# Computed maturation of an antibody Fv against a bacterial nucleotidyltransferase-domain protein

The target is a polymerase beta nucleotidyltransferase domain-containing protein from Gammaproteobacteria; the chain used here may be one domain of a longer protein. Proteins of this superfamily typically transfer nucleotide groups onto their substrates. All structures and outcomes below are computed, not measured at the bench.

Target sequence: MDCGLNERVIRQIQQVMAENPEIGKAILYGSRAKGNYRNGSDIDLTLIADNEASLILDSIYQLDEQLDALFLPYSFDLSILSEIDNSNLVQHIQRVGVVFYQKISKNSVEIS

The binder is an antibody Fv, numbered sequentially along each chain.

Starting design: VH: EVHLQQSGPELVKPGASVKMSCKTSGYTFTKHSMHWMKQSHGKSLEWIGGIYPKYDEITYNQKFKVRATLTVGRSSSTAYMDLRSLTSEDSAVYYCVRRLFIGGKLSYVWGAGTTVTVSS VL: DIVLTQSPGSLTVSLGQRATISCRASESLTFFGVSFLHWYQQKPGQSPKLLIYRGSKLSFGIPARFNGSGSGTDFALTINPVEADDVATYFCQQILSDPRTFGGGTKLEIK

Predicted starting complex, target first:
């Protein structure tokens, strides 16, 4: 994935995601997913709940605080995919979205 | 408790315009979307358009875009829909709908509907 | 526009039995494991009420005898057991793409 982030930064963000068990996947979209990012481009991530887990607005606030604590020179735009009610944004994510983080479970279905 | 109060029934002539309102009470205007739906008697629903405050965006079903205008009064928590150049095909019940999440579960609040009758 | 085809158009069941309503989409409504389909109930003279969202999740206050299933292009609403209060018309709706579209409806009656 060429998203304009080095692998250390990617691993730091993924580790924060892994500390939140309710997160099943995070999908990168926007300019970093398209490859037309600039140095100041936001990191646009939409979250998918793990199985039947519940992702709510407080989950986003907690995640945002944890990402801020990394002191990275990036701004995050966080959302929950199933709660996005703007069809243009949903269509954009469908077209350009790439999996940035996926939770690994010992008994999860690793074959799709 | 969230409630949507829609304006009363309209009886109008072909070619006229109507402006209907939808006031939200028990909940302040927020980031969640509002939608307008049309239902002709005995038929399914049609989506007219949506207001997306989080993105400062209003979108329309192309079928209605020329004749419909959606607006909001944020301080009054009231949404408006202006329909122009009415024909008998516009006779329907028009609903406003506000999207909410309560305890992680989706809940739509629907108004009771505004009945529009276009008679020649 | 995404076309939703419901079947059957009407359905008559006995109290206590299972009712199953189908909704087929002209293109997939599922991506990244999220389905962009809702189910509504509408009783005569009333506004629609959301039953099931994202294909299978119960809306606030909806009893567990309502069940949504399916993915991709094929979805189903199952009511088991059917109660007298379930006499209504049921609609599916896709929310993936504008214009948001609805199925034609399925009228449930009890004999």
């Amino acid at each position: 994935m060429d998203c304009g982030l080095n692998e250390r930064v990617i691993r730091q963000i993924q580790q924060v995601m892994a500390e939140n068990p309710e997160i099943g996947k995070a999908i990168l979209y926007g300019s970093r997913a398209k490859g037309n990012y600039r140095n100041g481009s936001d990191i646009d991530l939409t979250l998918i709940a793990d199985n039947e887990a519940s992702l709510i607005l407080d989950s986003i606030y907690q995640l945002d605080e944890q990402l801020d604590a990394l002191f990275l020179p990036y701004s995050f735009d966080l959302s929950i995919l199933s709660e996005i009610d703007n069809s243009n944004l949903v269509q954009h994510i469908q077209r350009v979205g790439v999996v940035f983080y996926q939770k690994i479970s010992k008994n999860s279905v690793e074959i799709s | 408790e969230v409630h949507l109060q829609q304006s009363g029934p309209e009886l109008v002539k072909p070619g006229a315009s109507v402006k209907m309102s939808c006031k939200t009470s028990g909940y302040t205007f927020t980031k969640h979307s509002m939608h307008w739906m049309k239902q002709s008697h005995g038929k399914s629903l049609e989506w007219i358009g949506g207001i997306y405050p989080k993105y400062d965006e209003i979108t329309y079903n192309q079928k209605f875009k020329v004749r419909a205008t959606l607006t909001v009064g944020r301080s009054s928590s009231t949404a408006y829909m202006d329909l122009r150049s009415l024909t008998s095909e516009d006779s329907a019940v028009y609903y406003c709908v506000r999207r909410l999440f309560i305890g992680g579960k989706l809940s739509y609040v629907w108004g009771a509907g505004t009945t529009v009758t276009v008679s020649s | 526009d995404i076309v939703l085809t419901q079947s059957p158009g009407s359905l008559t069941v006995s109290l206590g039995q299972r009712a199953t309503i189908s909704c087929r989409a002209s293109e997939s409504l599922t991506f990244f494991g999220v389905s962009f389909l809702h189910w509504y109930q509408q009783k005569p003279g009333q506004s629609p009420k959301l039953l099931i969202y994202r294909g299978s999740k119960l809306s606030f206050g909806i009893p567990a005898r309502f069940n949504g299933s399916g993915s991709g292009t094929d979805f189903a609403l199952t009511i088991n057991p059917v109660e007298a209060d379930d006499v209504a018309t049921y609609f599916c709706q896709q929310i993936l793409s504008d214009p948001r579209t609805f199925g034609g409806g399925t009228k449930l009656e009890i004999k």

In the starting model, the binder covers a mixed surface on the target. One part is apolar: target Leu81, Val90 and Ile93 in helices, beside Ile27, Ile48 and Val99 in strands. The light chain covers it with Phe31, Phe32, Val34 and Phe36. The other part is polar and partly acidic: Glu83, Asp85, Asn86, Ser87 and Asn88. Here the heavy chain supplies Ser33, Tyr52, Glu57 and Arg99, and the light chain supplies Asp98 and Arg100. Each step below changes the running best, which is at first the starting design.

## 1. Light-chain p.Phe31Leu

This mutation in CDR-L1 improves the modelled interface, and Leu31 enters the running best. Light-chain Phe31 lies against target Leu81, Val90, Ile93 and Gln94, whereas Leu31 keeps only the contact with Gln94. Neighbouring light-chain Phe32 picks up Ile93. Leucine is still apolar, which suits this patch, but the contacts do not explain why fewer of them should rank better.

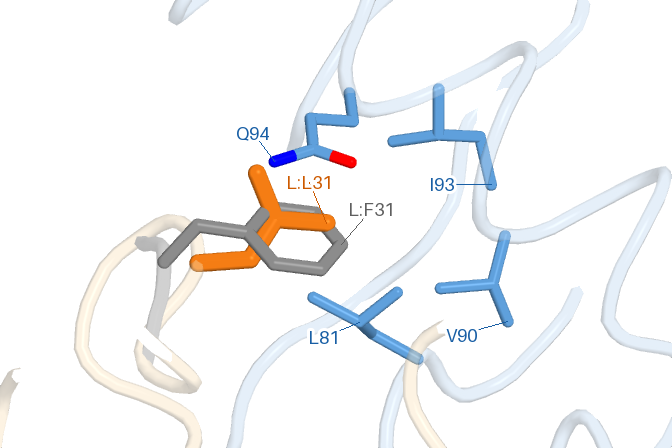
Close-up of light-chain p.Phe31Leu, with the old side chain in gray, the new one in orange and target Leu81, Val90, Ile93 and Gln94 in blue. The close-ups each come from a single predicted structure, whose polar contacts are dashed; the text follows the consensus of the predictions, so the two can differ.

## 2. Light-chain p.Phe36Leu

With this CDR-L1 mutation the modelled interface deteriorates badly, and Phe36 stays. Phe36 rests on target Leu81 and Val90; Leu36 retains only a marginal contact with Val90. Both side chains are apolar, so the likely loss is one of size: leucine seems too small to cover this pair of residues.

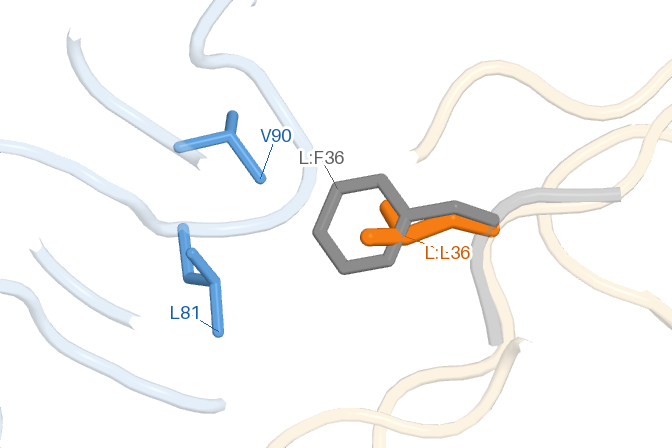
Close-up of light-chain p.Phe36Leu beside target Leu81 and Val90.

## 3. Heavy-chain p.Glu57Ala

Mutating this CDR-H2 residue makes the design rank worse, so Glu57 is kept. Its side chain hydrogen-bonds to target Asn86 and Asn88, and Ala57 has no lasting contact with the target. The probable reason is simple: alanine's side chain cannot form hydrogen bonds, which leaves two polar asparagines without their partner.

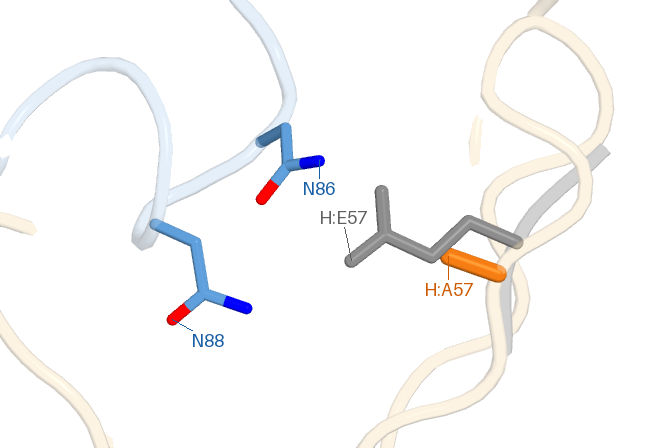
Close-up of heavy-chain p.Glu57Ala beside target Asn86 and Asn88.

## 4. Heavy-chain p.Arg99Val

This CDR-H3 mutation leaves the ranking essentially level, and the running best keeps Arg99. The arginine forms a salt bridge with target Asp85, hydrogen-bonds to the backbone of Glu83 and lies against both residues. Val99 touches only Asp85. Around it, heavy-chain Ser33 loses a backbone hydrogen bond to Asp85, while light-chain Arg54 exchanges its bond to Ser82 for one to the backbone of Ile84. Opposite charges would seem to suit this spot, yet the level result suggests that a positive charge at position 99 is not essential.

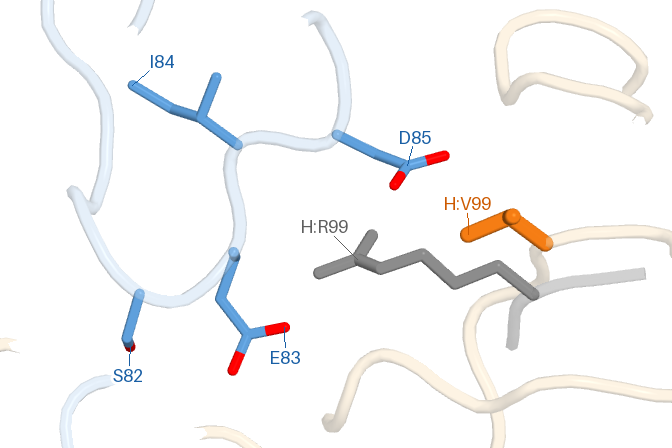
Close-up of heavy-chain p.Arg99Val beside target Ser82, Glu83, Ile84 and Asp85.

## 5. Heavy-chain p.Ser33Phe + light-chain p.Phe36His + light-chain p.Arg54Lys

Together these three mutations rank far worse, and none is carried forward. Beforehand, heavy-chain Ser33 hydrogen-bonds to target Asp85, light-chain Phe36 covers Leu81 and Val90, and light-chain Arg54 bonds to and touches Ser82. The model gives no reliable placement for the mutated interface, so the new contacts cannot be read. Replacing Phe36 with the more polar histidine may hurt at an apolar site, but the step does not separate the three effects.

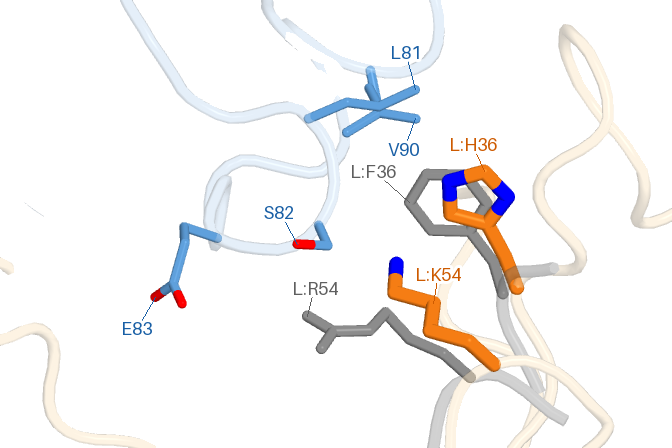
Close-up of light-chain p.Arg54Lys and p.Phe36His beside target Leu81, Ser82, Glu83 and Val90.

## 6. Light-chain p.Phe32Leu

The modelled interface deteriorates with this CDR-L1 mutation, and Phe32 remains. Phe32 reaches target Ile27, Ile48, Ile93, Gly97 and Val99. Leu32 keeps the first two, gains Leu81 and loses the rest; light-chain Val34 also loses Ile48. A new salt bridge between heavy-chain Arg99 and Glu83 does not make up the difference. The smaller, non-aromatic side chain probably spans too little of this broad surface.

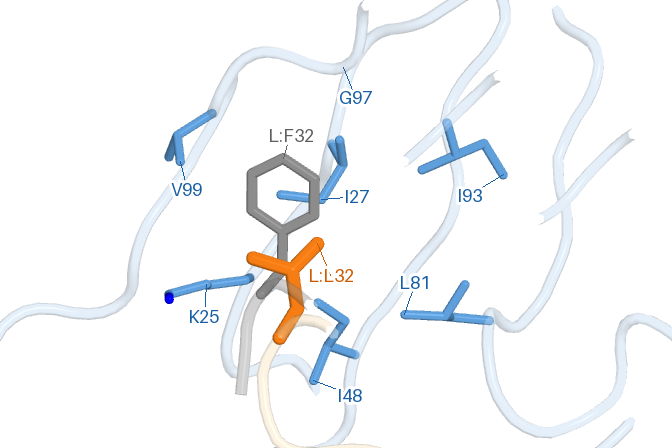
Close-up of light-chain p.Phe32Leu beside target Lys25, Ile27, Ile48, Leu81, Ile93, Gly97 and Val99.

## 7. Light-chain p.Lys57Leu + p.Leu96Pro + p.Arg100Phe

This light-chain combination ranks far worse and is set aside. Lys57, in CDR-L2, has no steady contact to lose. In CDR-L3, the backbone of Leu96 hydrogen-bonds to target Gln91, and the side chain of Arg100 hydrogen-bonds to the backbone of Asp85. The mutated model again has no dependable placement. Phenylalanine cannot replace arginine's hydrogen bond or charge, which may contribute, but the share of each mutation is unresolved.

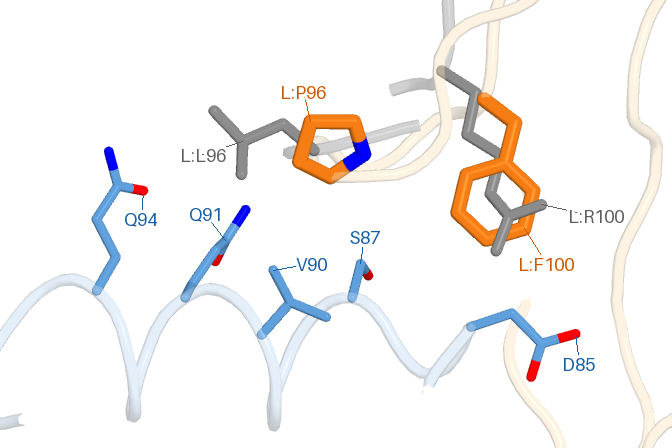
Close-up of light-chain p.Leu96Pro and p.Arg100Phe beside target Asp85, Ser87, Val90, Gln91 and Gln94.

## 8. Light-chain p.Arg100Ala

Tested alone, this CDR-L3 mutation also ranks far worse, and Arg100 stays. The arginine side chain hydrogen-bonds to the backbone of target Asp85; Ala100 makes no steady contact. Alanine offers neither the reach nor the polarity for that bond, which plausibly accounts for the large predicted loss.

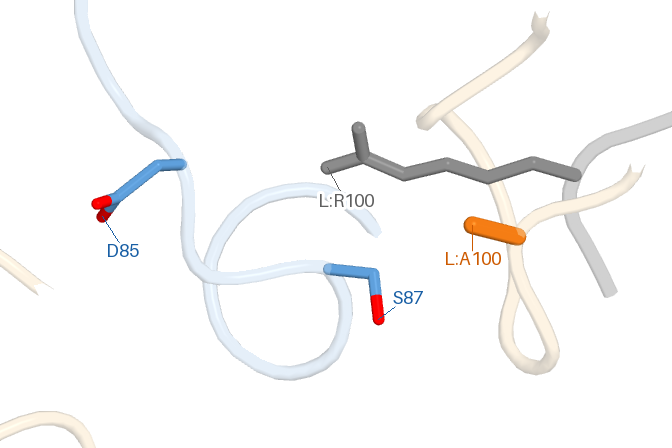
Close-up of light-chain p.Arg100Ala beside target Asp85 and Ser87.

## 9. Heavy-chain p.Phe101Gly

This CDR-H3 mutation makes almost no difference to the ranking, and Phe101 is retained. Phe101 lies against target Glu83, a contact that Gly101 cannot make. At the same time, heavy-chain Arg99 gains a salt bridge with Glu83. An apolar ring beside a charged glutamate may add little to the predicted binding, so its removal costs little.

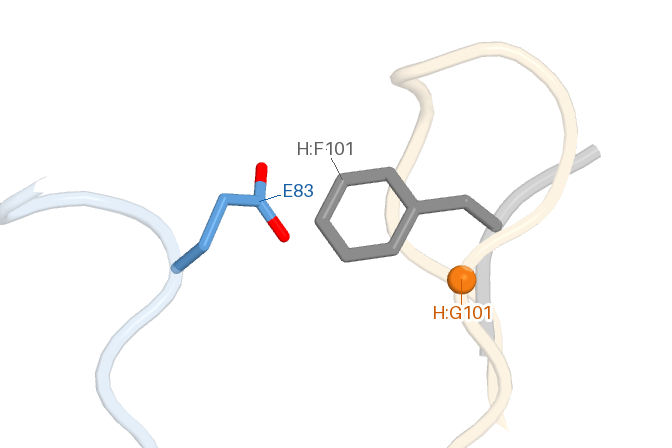
Close-up of heavy-chain p.Phe101Gly beside target Glu83.

## 10. Light-chain p.Leu96Phe

The modelled interface improves with this CDR-L3 mutation, and Phe96 joins the running best. The backbone of residue 96 hydrogen-bonds to target Gln91 before and after. What changes is the side chain: Phe96 now covers Val90, Gln91 and Gln94, and nearby light-chain Leu31 gains Ile93. The larger aromatic surface is the likely source of the gain.

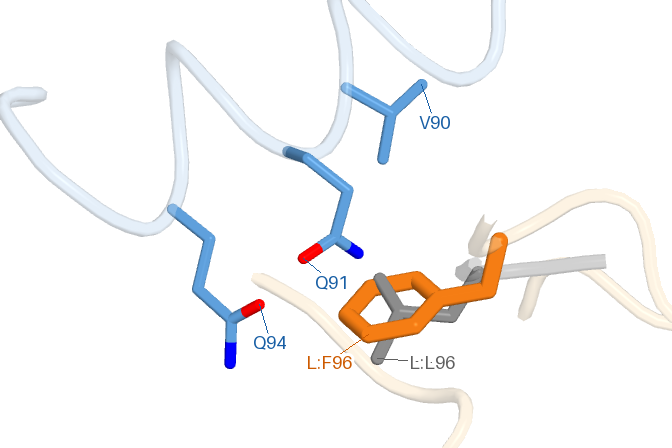
Close-up of light-chain p.Leu96Phe beside target Val90, Gln91 and Gln94.

## 11. Light-chain p.Phe32Tyr

Here too the design ranks better, and Tyr32 is carried forward. Phe32 lies on target Ile27, Ile48 and Val99. Tyr32 keeps the two isoleucines, exchanges Val99 for Leu81 and hydrogen-bonds to the backbone of Gly97. Light-chain Arg54 also gains a bond to the backbone of Ser82. Tyrosine probably suits the site because it keeps the aromatic ring while adding a polar group.

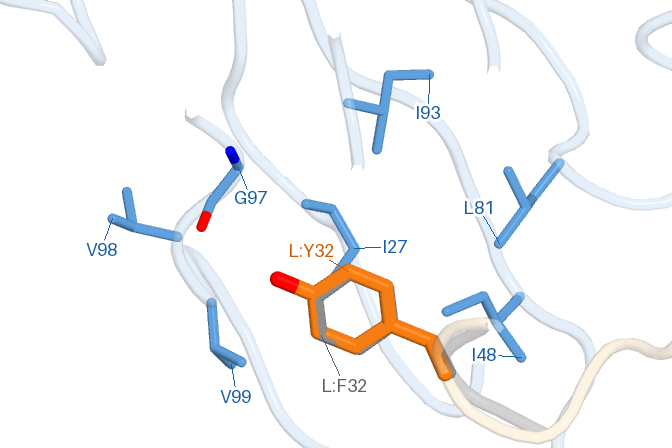
Close-up of light-chain p.Phe32Tyr beside target Ile27, Ile48, Leu81, Ile93, Gly97, Val98 and Val99.

## 12. Heavy-chain p.Phe101Ile

On its own, this mutation leaves the ranking about where it was, and the running best keeps Phe101. The phenylalanine's contact with target Glu83 disappears, and Ile101 has no steady contact in its place. As with glycine, the result suggests that this apolar contact matters little by itself.

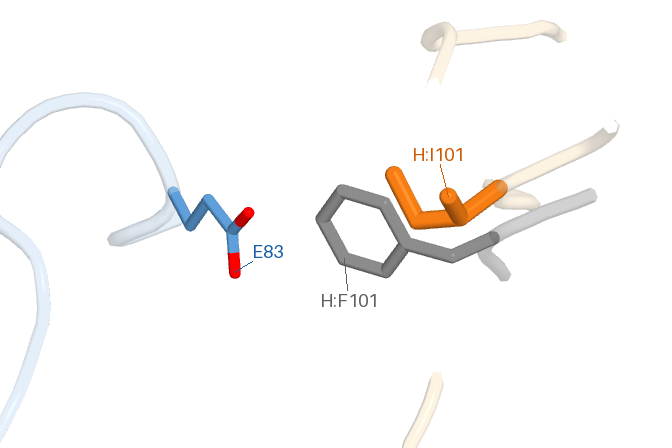
Close-up of heavy-chain p.Phe101Ile beside target Glu83.

## 13. Heavy-chain p.Ser33Gly + heavy-chain p.Phe101Met + light-chain p.Tyr32Arg

This combination ranks far worse, and all three mutations are dropped. The binder also settles in a different pose. Ser33's hydrogen bond to target Asp85, Phe101's contact with Glu83 and Tyr32's apolar and Gly97 contacts all vanish. Gly33 instead comes marginally near Tyr61, Met101 meets Glu65, and Arg32 pairs with Asp50 while sitting close to the like-charged Lys103. A charged arginine is a poor match for the apolar patch that Tyr32 occupied, which may favour the shift, but the step cannot assign blame.

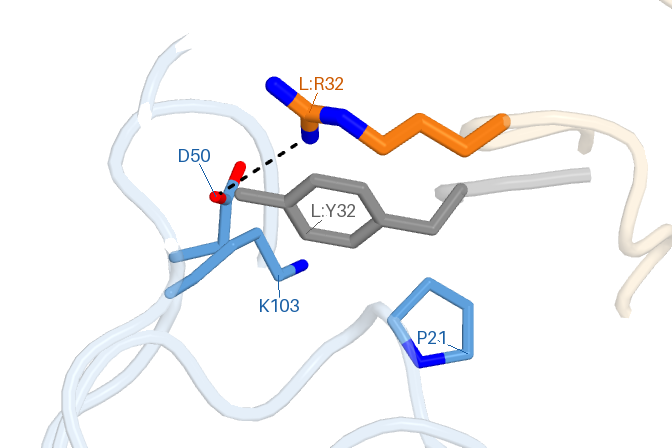
Close-up of light-chain p.Tyr32Arg, with the old binder laid onto the new pose, beside target Pro21, Asp50 and Lys103.

## 14. Heavy-chain p.Arg99Phe + heavy-chain p.Phe101Ile + light-chain p.Ile95Thr

As a group, these mutations improve the modelled interface, and all three enter the running best. Arg99 gives up its salt bridge with target Asp85 and its bond to the backbone of Glu83; Phe99 lies against Asp85. Ile101 maintains the contact with Glu83, and the backbone of Thr95 preserves the hydrogen bond to Ser87. Elsewhere, heavy-chain Tyr108 reaches Asp85 and light-chain Leu31 reaches Leu81, while light-chain Arg54 loses its packing against Ser82. Since p.Phe101Ile alone was neutral, the gain may depend on the other mutations or on the combination; the contacts do not settle which.

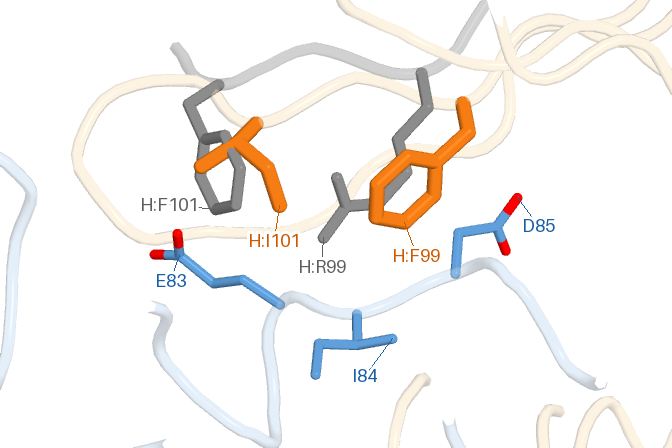
Close-up of heavy-chain p.Arg99Phe and p.Phe101Ile beside target Glu83, Ile84 and Asp85.

## 15. Light-chain p.Arg54Gly

This CDR-L2 mutation brings no clear change in rank, and Arg54 is kept. The arginine side chain hydrogen-bonds to the backbones of target Ser82 and Ile84, and Gly54 touches nothing steadily. Heavy-chain Phe99 gains Glu83 and light-chain Val34 gains Ile48, apolar contacts that may offset the lost polar ones.

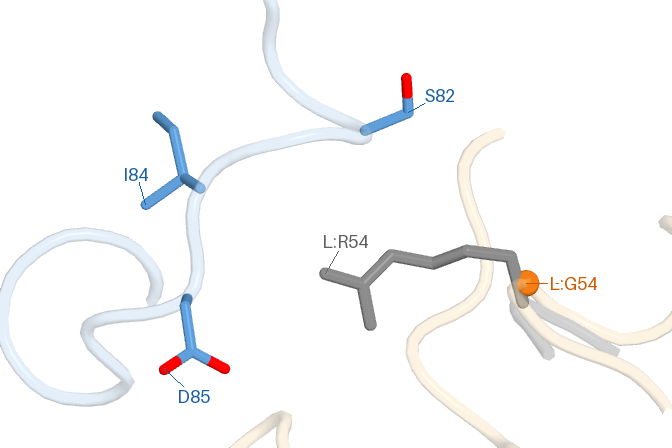
Close-up of light-chain p.Arg54Gly beside target Ser82, Ile84 and Asp85.

## 16. Light-chain p.Ser97Asn

The ranking barely moves with this CDR-L3 mutation, and Ser97 stays. Serine and asparagine both lie against target Gln91, with no other change in contacts. Exchanging one small polar side chain for another probably alters too little to matter.

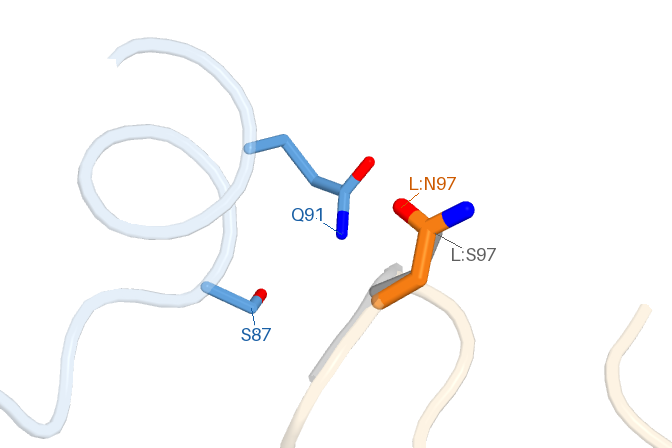
Close-up of light-chain p.Ser97Asn beside target Ser87 and Gln91.

## 17. Heavy-chain p.Tyr52Asp

This CDR-H2 mutation also ranks about level, and Tyr52 is retained. Tyr52 lies against target Asp85 and Asn86; Asp52 replaces that packing with a hydrogen bond to Asn86. Light-chain Tyr32 gains Val99, and light-chain Arg100 gains a bond to Ser87. The new polar contacts may balance the lost aromatic surface.

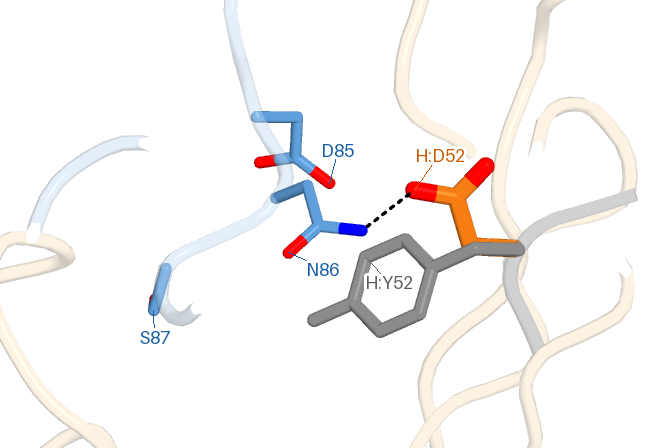
Close-up of heavy-chain p.Tyr52Asp beside target Asp85, Asn86 and Ser87.

## The overall best design

The overall best is the design reached at step 14. It carries light-chain p.Phe31Leu, p.Phe32Tyr, p.Ile95Thr and p.Leu96Phe with heavy-chain p.Arg99Phe and p.Phe101Ile, and is predicted to rank far better than the start.

Final design: VH: EVHLQQSGPELVKPGASVKMSCKTSGYTFTKHSMHWMKQSHGKSLEWIGGIYPKYDEITYNQKFKVRATLTVGRSSSTAYMDLRSLTSEDSAVYYCVRFLIIGGKLSYVWGAGTTVTVSS VL: DIVLTQSPGSLTVSLGQRATISCRASESLTLYGVSFLHWYQQKPGQSPKLLIYRGSKLSFGIPARFNGSGSGTDFALTINPVEADDVATYFCQQTFSDPRTFGGGTKLEIK

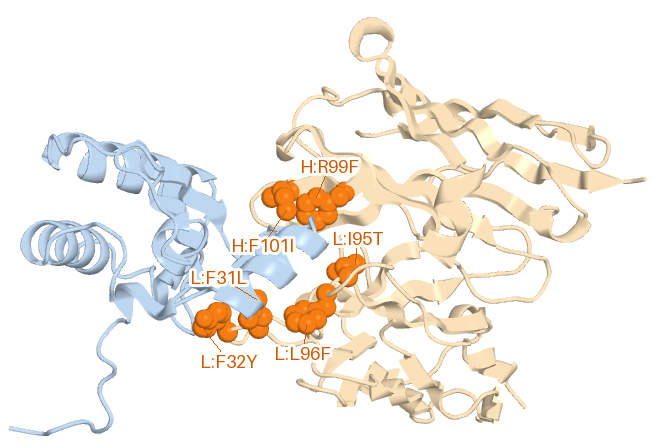
The whole final complex, with the target in pale blue, the binder in pale orange and the side chains that differ from the start as orange spheres.

## What this target wants from a binder

The predictions favor a broad, largely aromatic light-chain surface over the target's apolar patch. Phenylalanine at light-chain 36 covers Leu81 and Val90, and shortening it to leucine is costly. Position 32 favors an aromatic residue, with tyrosine ahead of phenylalanine and leucine behind both. Phenylalanine at 96 adds useful cover over Val90 and Gln94. Position 31 is the exception, where leucine ranks above phenylalanine for reasons the contacts leave open.

Around the polar rim, the predictions favor side chains that can hydrogen-bond: light-chain Arg100 at the backbone of Asp85, and heavy-chain Glu57 at Asn86 and Asn88. Alanine is unfavorable at both positions, markedly so at 100.

Other positions look more forgiving. Heavy-chain 99 and 101, heavy-chain 52, and light-chain 54 and 97 each accept at least one single replacement with little predicted change. The benefit of Phe99, Ile101 and Thr95 is known only for the three together.

The predictions advise against shrinking Phe36 or removing Arg100. Caution also seems wise with arginine at light-chain 32, proline at light-chain 96, and phenylalanine or glycine at heavy-chain 33, although these appeared only in combinations, so their separate effects remain unknown.